# Fitting a minibinder to a tyrosine recombinase domain

The target is a Tyr recombinase domain-containing protein from Enterobacterales, and the sequence here may cover just one domain. The site is a mostly helical surface with both hydrophobic and polar side chains.

Target sequence: MKQRLYLTRQEVSVLARATFGSKNGLRDYCMLLLCYLHGFRTSELTGLKLSDLDLSGGRLSISRLKNGFSTVHPLHVQARKALDVWLNIRNQLVIDNDNQWLFVSRKGGRISRQRFYMICKEYGRMAGLPFDVHPHMLRHACGYELAEQGMDTRLIQDYLGHRNIRHTVHYTAGNAARFSRVWQDKDSCEVIF

The starting minibinder, 63 residues long: MKTKEEYAEGIVNYIRKQIREIKNDSLSPEDKKKKLKTLILFLELLKSNDDIFEEVLERVKKQ

The two are predicted to dock like this:
Amino acid sequence: MKQRLYLTRQEVSVLARATFGSKNGLRDYCMLLLCYLHGFRTSELTGLKLSDLDLSGGRLSISRLKNGFSTVHPLHVQARKALDVWLNIRNQLVIDNDNQWLFVSRKGGRISRQRFYMICKEYGRMAGLPFDVHPHMLRHACGYELAEQGMDTRLIQDYLGHRNIRHTVHYTAGNAARFSRVWQDKDSCEVIF
Amino acid sequence: MKTKEEYAEGIVNYIRKQIREIKNDSLSPEDKKKKLKTLILFLELLKSNDDIFEEVLERVKKQ
Repeated sequence: MKQRLYLTRQEVSVLARATFGSKNGLRDYCMLLLCYLHGFRTSELTGLKLSDLDLSGGRLSISRLKNGFSTVHPLHVQARKALDVWLNIRNQLVIDNDNQWLFVSRKGGRISRQRFYMICKEYGRMAGLPFDVHPHMLRHACGYELAEQGMDTRLIQDYLGHRNIRHTVHYTAGNAARFSRVWQDKDSCEVIF
Repeated sequence: MKTKEEYAEGIVNYIRKQIREIKNDSLSPEDKKKKLKTLILFLELLKSNDDIFEEVLERVKKQ
């Protein structure tokens, strides 16, 4: 009851903006934004490669190695803009053209899962949020936001890569917004009684 | 939670730091060009996001 399960959209915005001005802030902004907009698990985010991006086609491949299922998302416009910034910086940091990792440290090594856990915690504190931020909160925030936009449970399940729909039902069960289109056309506010 | 003004202040400090670094005579012209490109891309990202851009712009103009 006291433990936070997810971030609201406003809390995600506050968290992401807390990265501005920090040493690796533009990289970290991109990591946080991708995690939220595309619903990455920590291992999926830190394991992204440059080849997972199709910038010209506006697509993002999400490999789910342990589950054997991959998904392809249309790349969110804001995620694309953040990637444009980060890739420009990355190209200045990485001299070795063989480095395939999307997110790297200043030494060129892959960002670890533990490092991303600390990144979330540190920016949560910097943002003034009254709780520790964990990466799964961003993925849950994605699920709840999609449900708020009225997407059905199956679509959310596919987007997030849940194998068990029970994990997705929590996002939709209490969301009145998903019913907004049940009475189409002129029925939006009228009740048949 | 940080206020809109607190975020704007941090962003202005970041922008001023980047401008100061771009003016650093020890940087090669190529490095200055890369840093300038990063700053421009960041400003476009910031401009597309919300009302914070206007607050930042006003503070930068003030010097």

All structures and binding outcomes here are computed, not measured. Each variant makes substitutions in the parent, the best binder so far.

## What do Y14F and L27S do?

Predicted binding is about the same, so the parent stays. In binder helix 1, F14 rests against target G21 just as tyrosine does, suggesting that the hydroxyl is dispensable. Binder loop position 27 makes no lasting target contact as either leucine or serine.

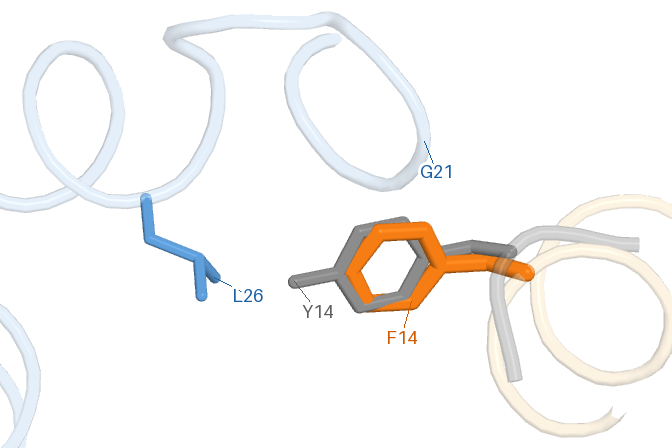
Y14F beside target G21 and L26, with the old side chain gray, the new one orange and target residues blue. These views use one predicted model apiece and draw its polar contacts as dashes; the text follows the consensus of the predictions, so the two can differ.

## How do F42Y and L45D fare?

The variant ranks far lower and is dropped. In the parent's helix 2, F42 meets target F20 and L26, while L45 nestles among target Y29, K81, A82 and V85. The variant cannot be placed reliably. Burying a hydroxyl or a charge on this largely hydrophobic patch is probably costly, though either substitution could be responsible.

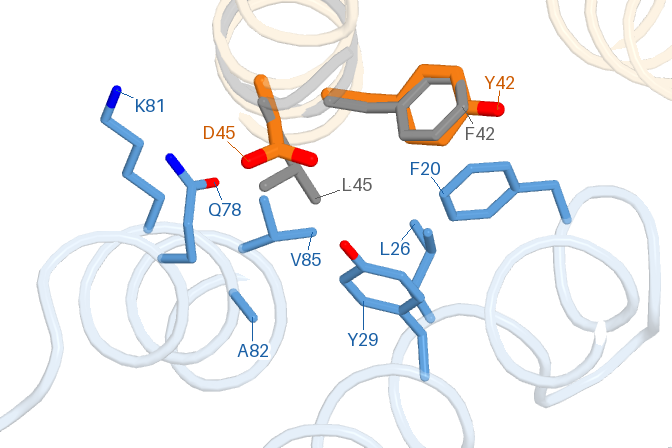
L45D and F42Y laid onto the parent's pose, near target F20, L26, Y29, K81, A82 and V85.

## What happens with Y7F and G10K?

The modelled interaction gets stronger, and this becomes the parent. In helix 1, binder Y7 touches target V14, R17 and A18 and hydrogen-bonds to the V14 backbone. F7 cannot form that bond and, in a shifted pose, meets target R17, F20 and F193.

Binder K10 reaches target F20, where glycine has no side chain to offer. Covering that aromatic ring may outweigh the contacts lost at the binder's N-terminus, but neither substitution is tested alone.

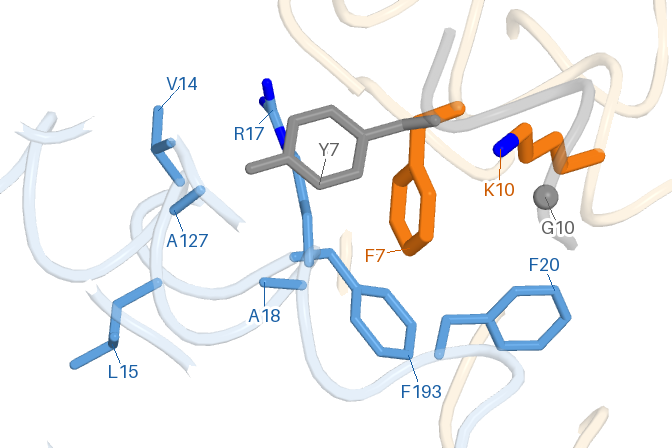
Y7F and G10K with target V14, R17, A18, F20 and F193.

## Do M1F and F7I make a difference?

The ranking hardly moves, and neither is kept. Binder position 1 trades target F20 for V14, while I7 retains only target R17. The shifted pose also brings binder N49, D51 and I52 to that arginine, adding a hydrogen bond and a salt bridge that may offset the lost aromatic contacts.

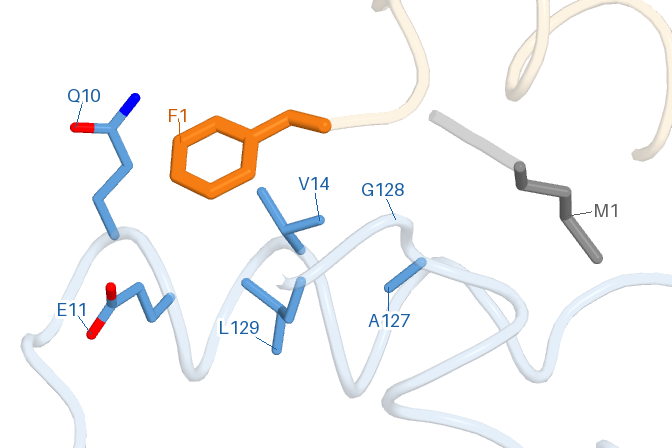
M1F near target V14, A127 and L129, with the old binder laid onto the new pose.

## What about M1L and K34N?

This variant is expected to be a stronger binder, and both substitutions carry forward. Binder position 1 leaves target F20 for A18 and a backbone hydrogen bond to R17. In helix 2, N34 keeps lysine's contact with target Q92 and adds a backbone hydrogen bond to target N88. Binder K10 also gains a hydrogen bond to the target F20 backbone, so the benefit may be spread across the interface.

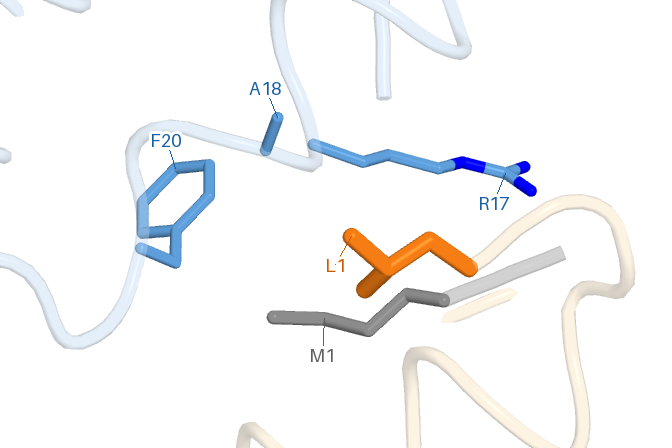
M1L beside target R17, A18 and F20.

## Where do L41A and L45F lead?

Predicted binding is much weaker, so the parent stands. Binder L41 lies across target D84, V85 and N88, whereas alanine only grazes V85. The bulkier F45 keeps target Y29 and A82 but exchanges K81 and V85 for F20 and L26 as the pose shifts. Both new residues are hydrophobic, which suggests that helix 2 also depends on side-chain size and shape.

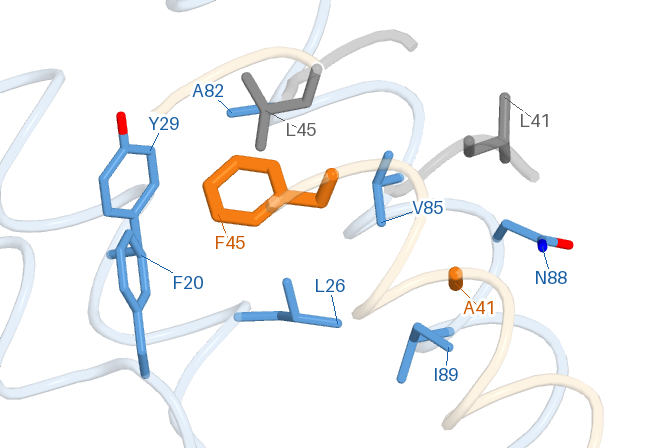
L45F and L41A among target F20, L26, Y29, A82, V85 and N88.

## What comes of K37S and N49W?

By the model, this variant is far less likely to bind, and it is discarded. The parent's K37 leans on target N88, while its loop residue N49 has no steady partner. No dependable pose emerges to show whether the shorter serine, the bulky tryptophan or both are responsible.

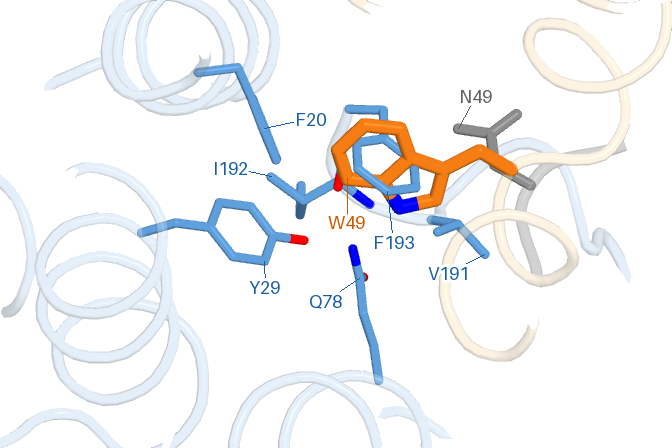
N49W laid onto the parent's pose, near target F20, Y29, Q78 and F193.

## What does the reversal N34K show?

The modelled interaction gets weaker, so asparagine stays. Lysine still touches target Q92 but lacks the backbone hydrogen bond to N88. Elsewhere, binder K2 loses target V14, and binder K10 loses its bond to target F20. This single substitution isolates a benefit of N34, which perhaps lets helix 2 seat more favorably.

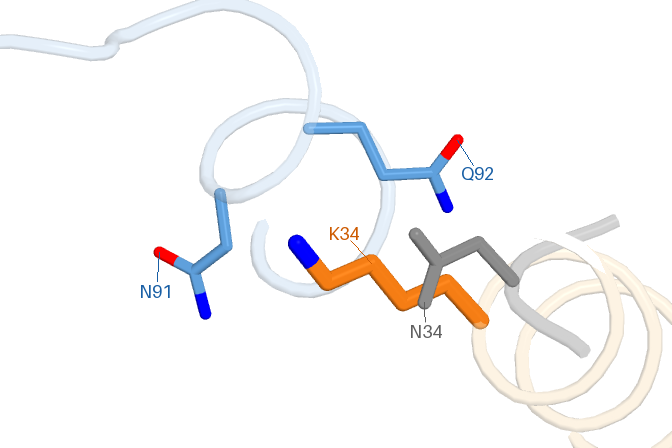
N34K beside target N91 and Q92.

## Does E44I matter?

Predicted binding is essentially unchanged, and the parent remains. In helix 2, binder E44 only brushes target K81, and isoleucine finds no regular partner. Binder L1 moves from target R17 and A18 to V14, G128 and L129, apparently an even trade.

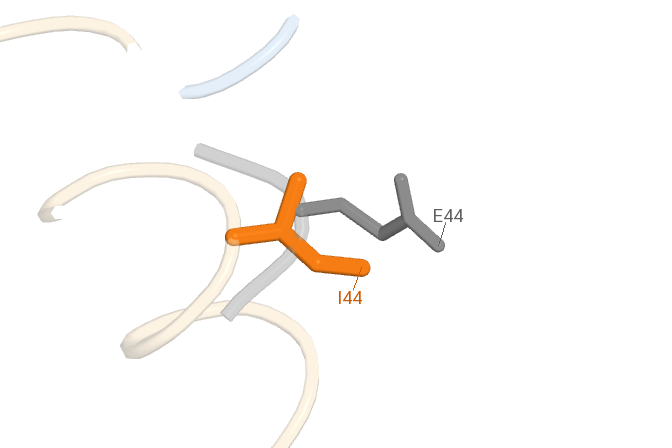
E44I, with no target residue close enough to draw.

## How do K37L and E44L play out?

They rank far lower and are not kept. The leucines replace binder charges beside target N88 and K81, and the model finds no convincing pose. Since position 44 tolerates isoleucine, suspicion falls on losing K37, though that substitution is not isolated.

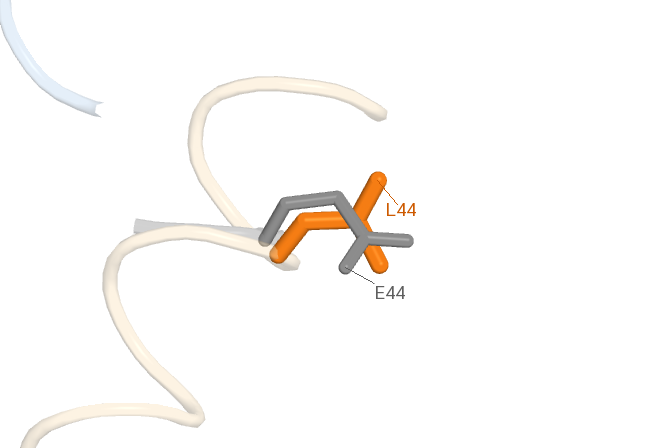
E44L laid onto the parent's pose, with no target residue close enough to draw.

## What follows from K2E and L45E?

The variant is expected to be a much weaker binder and is set aside. The parent's K2 touches target V14, and its L45 sits among target Y29, K81, A82 and V85. With glutamates there, the pose is uncertain. As with L45D, a carboxylate probably suits that patch poorly despite the nearby lysine, although K2E may contribute.

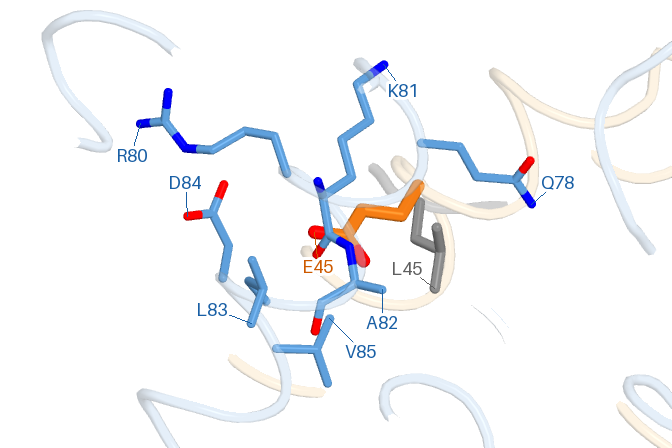
L45E laid onto the parent's pose, near target Q78, K81, A82 and V85.

## What does I11L do?

Predicted binding is stronger, making this the new parent. In the outgoing parent's helix 1, I11 has no persistent target contact, whereas leucine reaches target F20. Binder Y14 also regains target G21. Leucine branches one carbon farther from the backbone, which may fit the aromatic ring better at the same size.

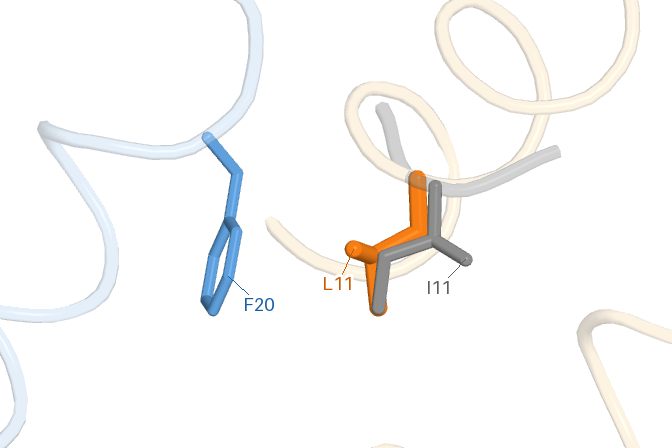
I11L beside target F20.

## How about F7N and K10I?

The modelled interaction gets far weaker, and the parent is retained. Binder F7 contacts target R17 and F20, while binder K10 contacts target A18 and F20. Neither replacement holds on to the target, the pose shifts, and binder L1 loses target R17 and A18. Helix 1 seems to need an extended hydrophobic side chain at 7, lysine's reach at 10, or both.

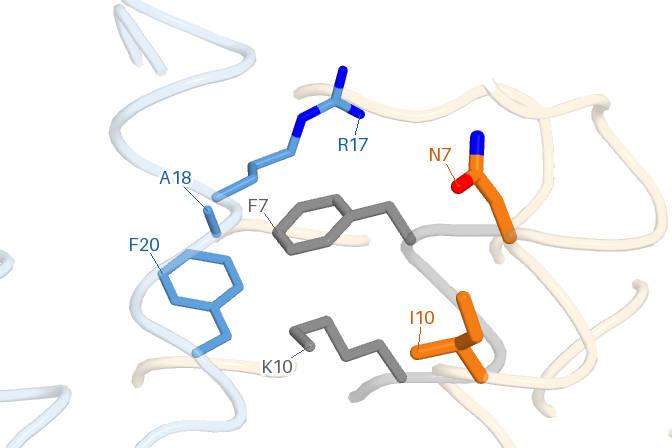
K10I and F7N with target R17, A18 and F20.

## Do Y14F and E44N change anything?

The variant ranks about level with the parent, which stays. Either ring at binder position 14 again meets target G21. Binder N44 turns a glancing contact with target K81 into a steadier one with a backbone hydrogen bond. The contacts do not explain why this brings no gain.

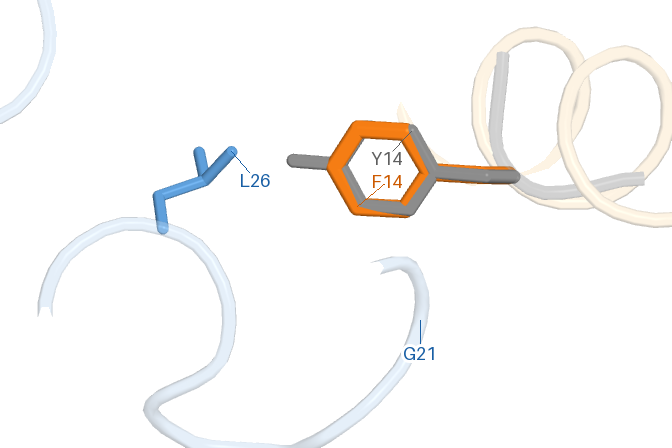
Y14F near target G21 and L26.

## What is the effect of K2M and E44N?

By the model, binding is about as likely as before, and neither is adopted. Binder position 2 leaves target V14 and forms a backbone hydrogen bond to R17, while binder L1 loses its own. N44 again rests on target K81. The N-terminal loop appears to swap one attachment for another.

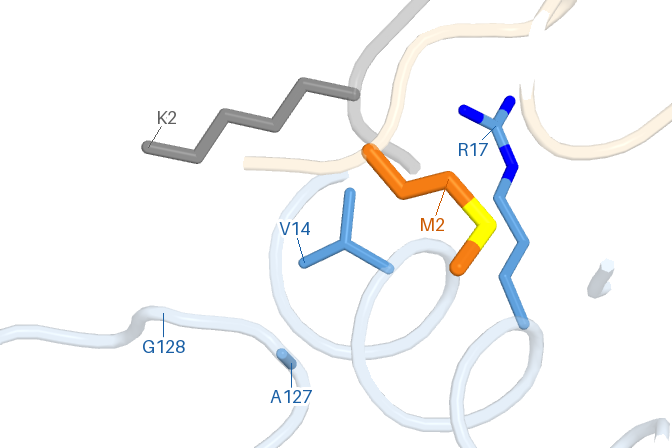
K2M with target V14, R17, A127 and G128.

## M1L, Y7F, G10K, I11L and K34N together

The best design is the I11L variant, which carries all five substitutions. It ranks far higher than the start, and its interface is predicted with confidence.

Its sequence: LKTKEEFAEKLVNYIRKQIREIKNDSLSPEDKKNKLKTLILFLELLKSNDDIFEEVLERVKKQ

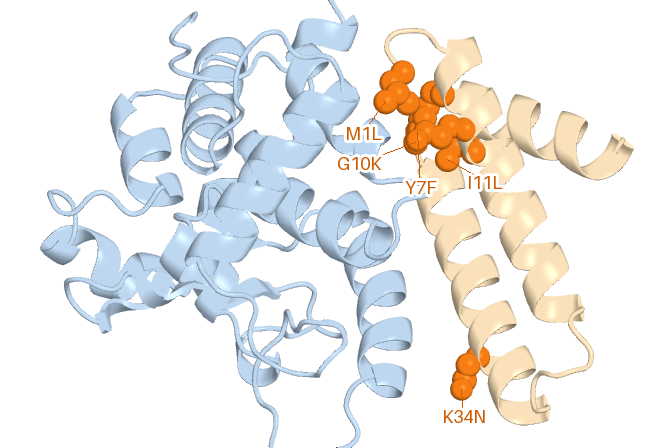
The final complex, with the target pale blue, the binder pale orange and side chains that differ from the start as orange spheres.

## What this target wants from a binder

The predictions favor surrounding target F20 with rings and long carbon chains, supplied by binder F7, K10, L11 and F42. Leucine is preferred to isoleucine at 11. Along helix 2, they favor leucines at 41 and 45 against target V85, and polar N34, K37 and T38 beside target N88, with N34 and T38 providing hydrogen bonds.

Binder position 14 accepts either tyrosine or phenylalanine, and position 44 and the N-terminus allow some variety. The changes to avoid, all inferred from paired substitutions, are acidic residues at 45, resizing the leucines at 41 and 45, replacing K37, and giving up F7 and K10 together.